Engineering a nanobody against pyrimidine/purine nucleoside phosphorylase

The target was pyrimidine/purine nucleoside phosphorylase from Pseudomonadota.

Target sequence: MSDKFDNVSVGKKSNVFFDGKCVSHSVFFPDGSRKTVGVVLPDSQLTFNVGVPELMEITAGECQVKIAGEPAFKTYAAGSSFKVAENSSFDIHTGAGSVDYVCSFGSN

Starting nanobody, numbered sequentially along the chain: QLQLVESGGGLVQAGGSMRLSCAASGSISNYGMGWHRQAPGKQRELVAAIVNSITNYDDSVKGRFTISRDNTKNTVYLQMNSLKVEDTAVYYCARDGDGGRGYAYWGQGTQVTVSS

This is the structural model for those sequences.
Amino acid sequence: MSDKFDNVSVGKKSNVFFDGKCVSHSVFFPDGSRKTVGVVLPDSQLTFNVGVPELMEITAGECQVKIAGEPAFKTYAAGSSFKVAENSSFDIHTGAGSVDYVCSFGSN
Amino acid sequence: QLQLVESGGGLVQAGGSMRLSCAASGSISNYGMGWHRQAPGKQRELVAAIVNSITNYDDSVKGRFTISRDNTKNTVYLQMNSLKVEDTAVYYCARDGDGGRGYAYWGQGTQVTVSS
């Protein structure tokens, strides 16, 4: 598993959400696609609204996630992922550690 | 900031066709784009979306509406065929947010009225 993306452009301006509890940067690939690489800080309880479909890949740490319409929170640790349908949402909770992620768009 | 401007709306007879355009003030090529509509007394609903080369349609418009885009002109289109009275609504163009927190940039809307 690679720690890095090669041959990409990185947006210099950060995406800052929830008063700084979630921060990401956009990454642009040669094929025209976009991902974001981000962090959710410790002790966070956040609700993300989703427009286009998303794939959330956890790359470090551990969090609890409840996707709208599903009955319960599930644990997602490094190496795991979840999909969120268009116009849906998910809740993400972090404990004492931060969580790193990669978000991809359009994969549903 | 990114500006989106819809055009092409108006009055059309049922069974007719109409093409909406959405001009963006900046690049849209790396972002998801969607057409939404809001009929009187109803909530705004997604009609069609395009992300990369993947298109998605509400069941009520499948086979009748086509979303496309021209990244060199920063423009998104909605071709609407076989129009029905129930397609009457204000149509909005929107772009996905930079960080993916839903549709973040919206146009002012263009009225489409389908008469029987």

Every structure and every verdict on binding came from prediction, not measurement.

The first trial made Asn30Glu + Arg101Leu, and the modelled interface deteriorated sharply against the parent, the best design so far. In CDR1, Asn30 had rested on target Phe28 and hydrogen-bonded to target Gly32 and Arg34. In CDR3, Arg101 had lain against target Phe17, Phe18 and Phe48. Leucine might seem suited to those rings, but the variant could not be placed reliably, and neither change could be blamed alone.

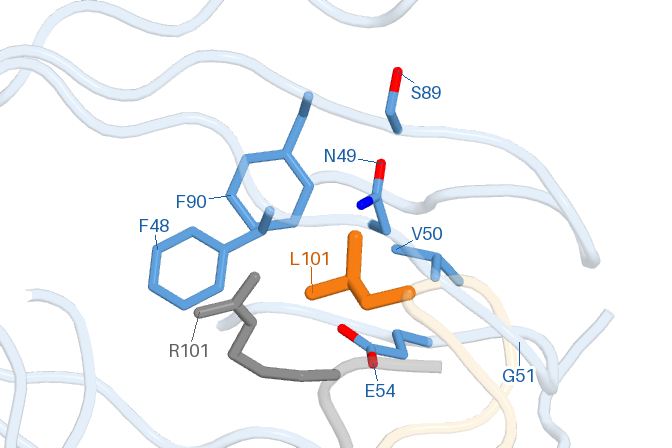
Arg101Leu overlaid on the parent's pose near target Phe48 and Glu54, with the old side chain gray, the new one orange and target residues blue. These views use one predicted model apiece and draw its polar contacts as dashes; the description keeps to bonds found in a majority of the models.

With Gly97Asn + Gly99Asp + Gly100Asn, the modelled interface deteriorated severely, leaving no dependable pose. These CDR3 glycines had only grazed the target, around its Phe17, Arg34 and Phe105. Glycine fits tight spaces and permits unusual backbone turns, so added side chains may have crowded or reshaped the loop.

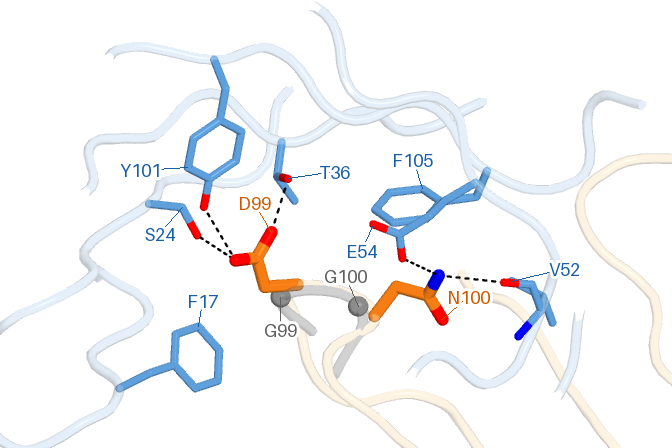
Gly99Asp and Gly100Asn near target Phe17, Thr36, Glu54 and Phe105.

Ser29Ala + Ile54Tyr + Asn56His improved the modelled interface and became the parent. In CDR2, Ile54 had merely brushed target Gly106, whereas tyrosine lay against target Pro53 and Gly106 and hydrogen-bonded to target Glu86. His56 also met that glutamate more fully than asparagine had, while position 29 remained marginal. Elsewhere, binder Asn30 gained packing with target Arg34, and binder Val51 and Asp96 lost some packing. The fuller contact around target Glu86 was a likely source of the gain, though no change was tested alone.

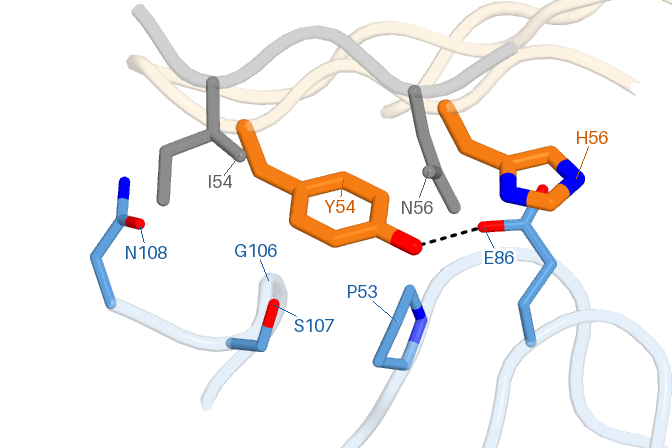
Ile54Tyr and Asn56His beside target Pro53, Glu86 and Gly106.

Next came Tyr54Gln + Gly97Leu + Asp98Gly, and the modelled interface deteriorated greatly. The changes removed the new ring, added bulk near target Arg34, and replaced a residue whose backbone had hydrogen-bonded to target Ser26 and Arg34. Glycine can make such bonds too, but may have loosened the loop. No trustworthy pose emerged to settle the matter.

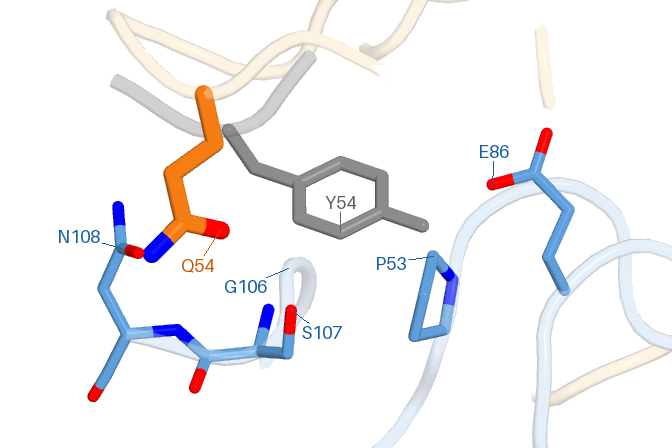
Tyr54Gln overlaid on the parent's pose beside target Pro53, Glu86 and Gly106.

Under Ser53Arg + Tyr54Phe, the modelled interface deteriorated markedly. Phenylalanine, lacking tyrosine's hydroxyl, lost the hydrogen bond to target Glu86 and left target Pro53 and Gly106 for Ser107. Binder Tyr31 also lost its contact with target Phe28. Position 53 made no lasting contact before or after, but an indirect effect of the arginine could not be excluded.

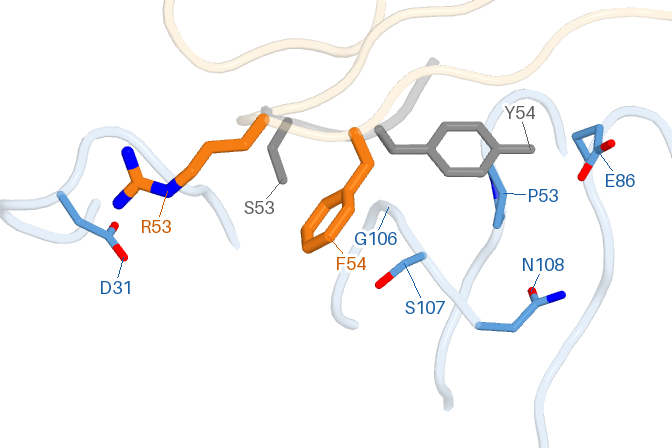
Ser53Arg and Tyr54Phe with target Pro53, Glu86, Gly106 and Ser107.

Tyr54Val + His56Asn + Tyr103Phe left the modelled interface about the same, and the parent was retained. Val54 kept only the packing on target Gly106, but Asn56 lay against target Pro53 and Glu86, and Phe103 reached target Val52 as well as Gly51. Tyrosine at 54 was thus dispensable in this combination, perhaps because the other contacts compensated.

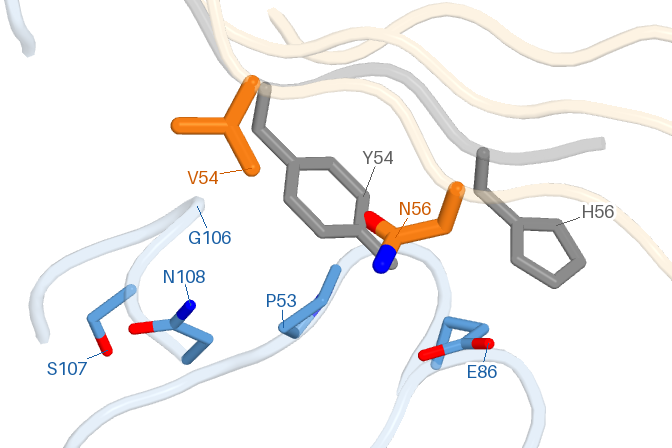
Tyr54Val and His56Asn beside target Pro53, Glu86 and Gly106.

The pair Gly32Tyr + Asp96Tyr made the modelled interface deteriorate severely, and the binder found no convincing position. Its Asp96 had formed a salt bridge with target Arg34, and its Gly32 had sat just within reach of target Arg34 and Val52. Two large rings probably overfilled this region, besides removing the charge pair.

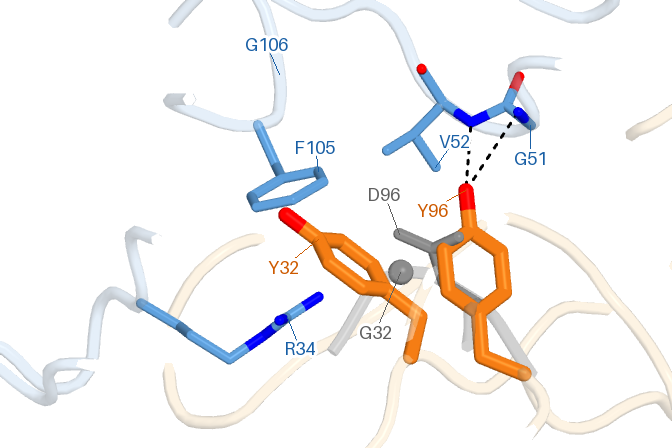
Gly32Tyr and Asp96Tyr near target Arg34, Val52 and Phe105.

After Tyr31Lys + Gly99Ala, the modelled interface again deteriorated sharply, with no reliable pose. Tyr31 had leaned on target Phe28 and Arg34, so lysine would exchange aromatic packing for a positive charge near an arginine. Gly99 had skimmed a target surface that included Asn15, Phe17 and Ser24, where even a methyl group might not fit. Either change could have been responsible.

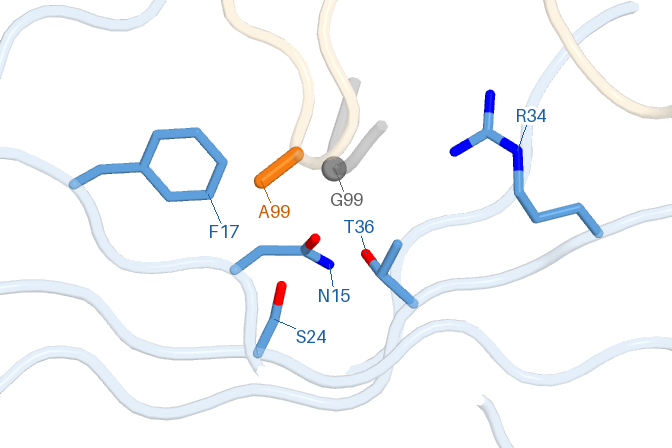
Gly99Ala among target Asn15, Phe17, Ser24, Arg34 and Thr36.

Gly100Asp + Arg101Asn + Gly102Asp caused a large deterioration of the modelled interface. Asp100 gained packing and hydrogen bonds with target Thr36 and Tyr101, and Asp102 kept the backbone bond to target Asn49. Asn101, however, lost both the packing on target Phe48 and the salt bridge that arginine made with target Glu54 in this parent. Burying an acid near that glutamate may have cost more than the new contacts returned.

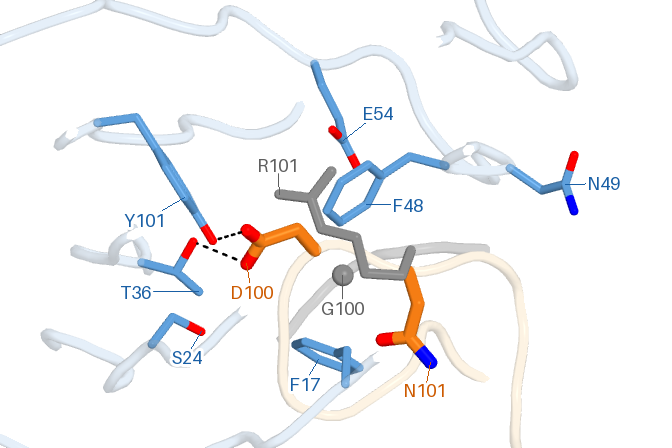
Gly100Asp and Arg101Asn among target Phe17, Thr36, Phe48, Glu54 and Tyr101.

With Val51Ile + Arg101Asn, the modelled interface deteriorated, though less steeply. Isoleucine met target Val52 and Phe105 just as valine had. Asn101 stayed against target Phe17 and Phe48 and hydrogen-bonded to the backbone of target Asn49, but it did not engage target Glu54. The missing salt bridge was a plausible cause, although binder Asn52 also lost contact with target Ser33.

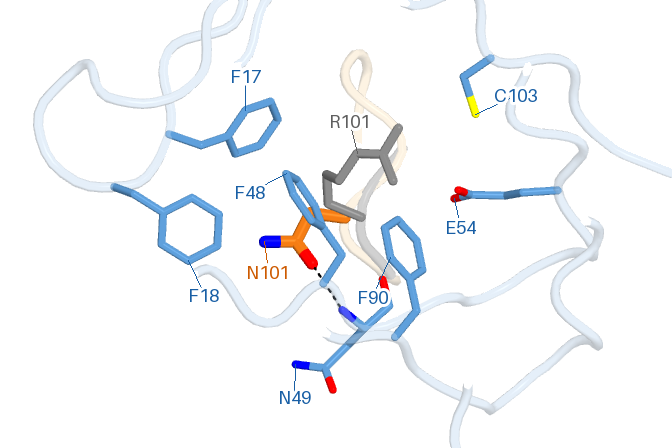
Arg101Asn with target Phe17, Phe48, Asn49 and Glu54.

The combination Asn30Gly + Val51Ile + Asp96Glu left the modelled interface essentially level and was not carried forward. Gly30 gave up side-chain packing but made backbone hydrogen bonds to target Gly32 and Arg34. Glu96 traded the salt bridge with target Arg34 for packing and hydrogen bonds at target Gly51 and Val52, while approaching the like charge of target Glu54. Gains and losses apparently cancelled.

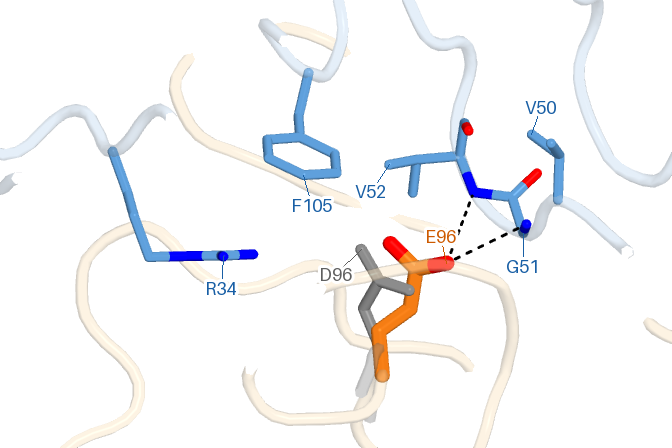
Asp96Glu near target Arg34, Gly51 and Val52.

When Val51Ala + Ser53Met was tried, the modelled interface deteriorated. Alanine no longer reached target Phe105 and scarcely met target Val52, while Met53 only brushed target Gly106. In CDR3, Asp98 lost its backbone hydrogen bonds and Arg101 left target Phe48. Shrinking a hydrophobic contact may have shifted the way the whole binder sat.

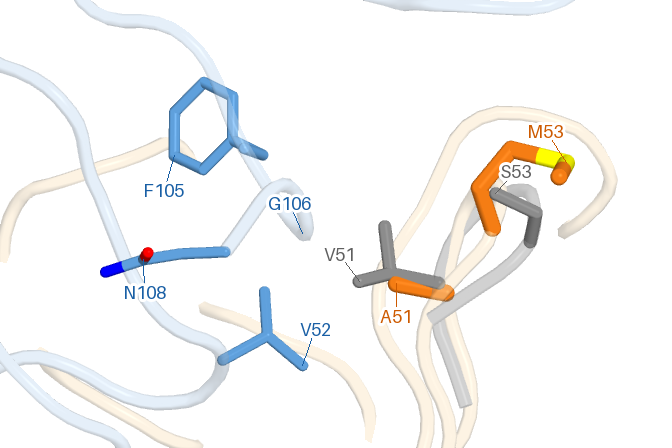
Val51Ala and Ser53Met near target Val52, Phe105 and Gly106.

With His56Asn + Arg101His, the modelled interface improved, and this variant became the parent. The restored Asn56 both touched and hydrogen-bonded to target Glu86. His101 kept the contacts with target Phe17 and Phe48 and replaced the salt bridge to target Glu54 with packing and hydrogen bonds from its backbone and side chain. A compact polar ring plausibly suited this mixed aromatic and acidic site, although the two changes shared the credit.

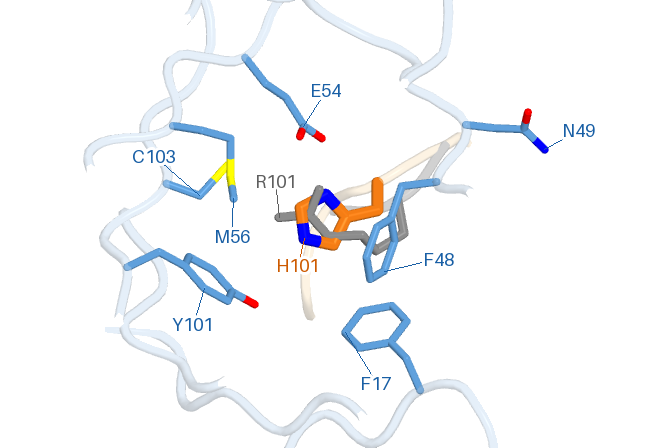
Arg101His among target Phe17, Phe48 and Glu54.

Asn56Glu + Asp96Ile followed, and the modelled interface deteriorated greatly, yielding no credible pose. Glutamate would put a negative charge where Asn56 had hydrogen-bonded to target Glu86, and isoleucine could not keep the salt bridge to target Arg34. Any relief from removing binder Asp96 from the vicinity of target Glu54 was apparently outweighed.

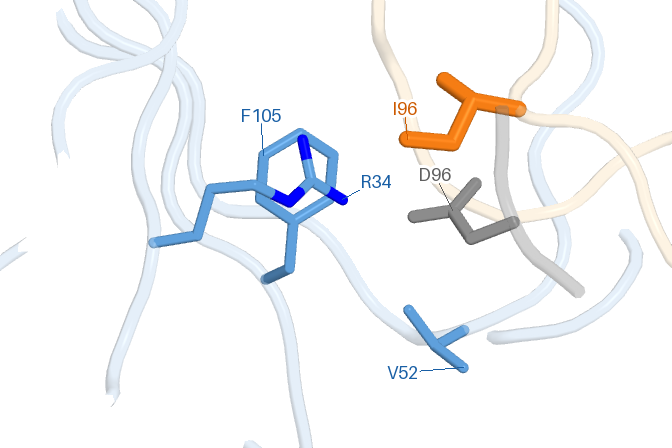
Asp96Ile near target Arg34, Val52 and Phe105.

Val51Trp + Asn52Ser + Asp98Gln brought a severe deterioration of the modelled interface, and the binder's placement became uncertain. Tryptophan may have been too large for valine's seat on target Val52 and Phe105. The contact of Asn52 with target Ser33 and the backbone bonds of Asp98 to target Ser26 and Arg34 were also at stake.

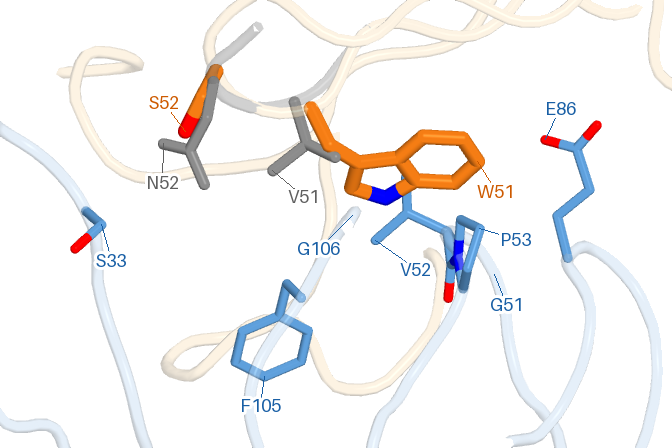
Val51Trp and Asn52Ser overlaid on the parent's pose near target Ser33, Val52 and Phe105.

On making Asn52Thr + Tyr54Thr, the modelled interface deteriorated. Thr52 only grazed target Ser33, where asparagine had packed. Thr54 lost target Pro53 and Glu86 and hardly reached Gly106, and binder Asn30 lost its packing on target Arg34. The short, branched side chains seemed unable to span the gap to the target.

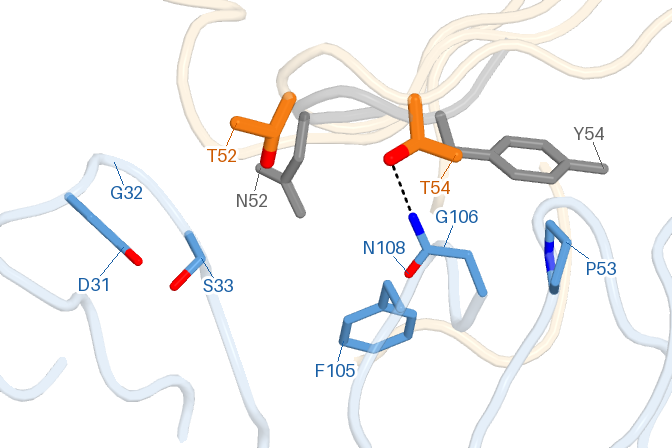
Asn52Thr and Tyr54Thr with target Ser33, Pro53 and Gly106.

With Tyr54His + His101Gln + Gly102Gln, the modelled interface deteriorated sharply, and no pose could be trusted. The changes altered the binder's partners for target Glu86 and Glu54 together, and added a side chain where its Gly102 had paired backbone to backbone with target Asn49. Their separate costs could not be distinguished.

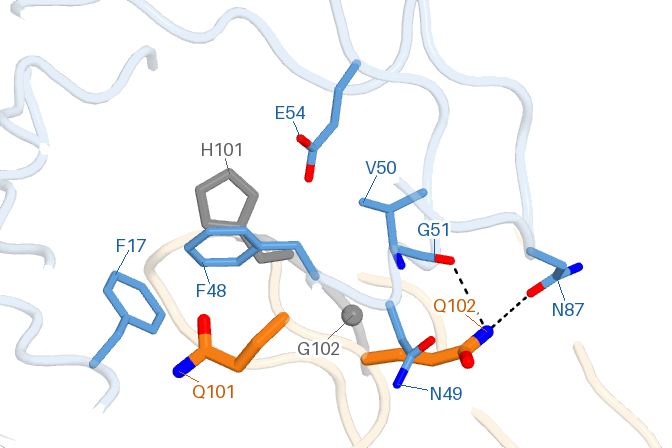
His101Gln and Gly102Gln near target Phe17, Phe48, Asn49 and Glu54.

The best design came from the thirteenth trial and carried Ser29Ala + Ile54Tyr + Arg101His, position 56 having returned to asparagine. Its modelled interface was greatly improved over the start and was predicted with confidence.

Final nanobody: QLQLVESGGGLVQAGGSMRLSCAASGSIANYGMGWHRQAPGKQRELVAAIVNSYTNYDDSVKGRFTISRDNTKNTVYLQMNSLKVEDTAVYYCARDGDGGHGYAYWGQGTQVTVSS

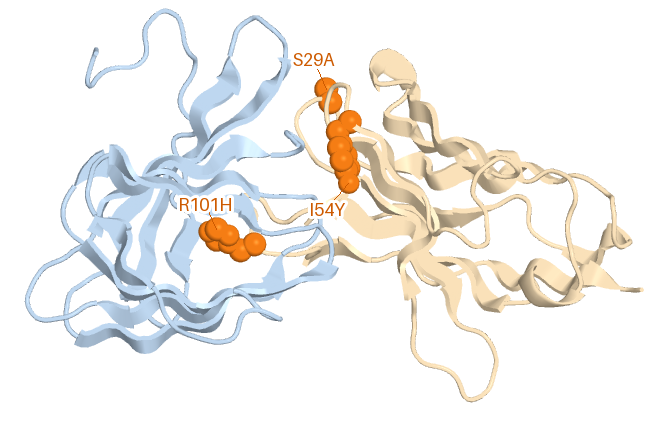
The final complex, with the target pale blue, the binder pale orange and side chains that differ from the start as orange spheres.

The predictions favored polar rings that could pack and also hydrogen-bond to a target glutamate. Binder His101 did so at target Phe17, Phe48 and Glu54, and binder Tyr54 at target Pro53, Gly106 and Glu86, supported by binder Asn56. They also favored a medium hydrophobic side chain at binder position 51, valine or perhaps isoleucine, against target Val52 and Phe105. The binder's Asn30 and Tyr31 covered target Phe28 and Arg34, its Asn52 met target Ser33, and its residues 98, 99 and 102 supplied backbone hydrogen bonds. Binder position 96 fared best as an acid, even without the salt bridge.

The predictions disfavored combinations that put side chains on the CDR3 glycines, a very small or very large residue at binder position 51, a bulky uncharged one at 96, or new acids at binder positions 56 and 100, near the target's glutamates. Because changes always came in groups, these preferences remained inferences about any single position.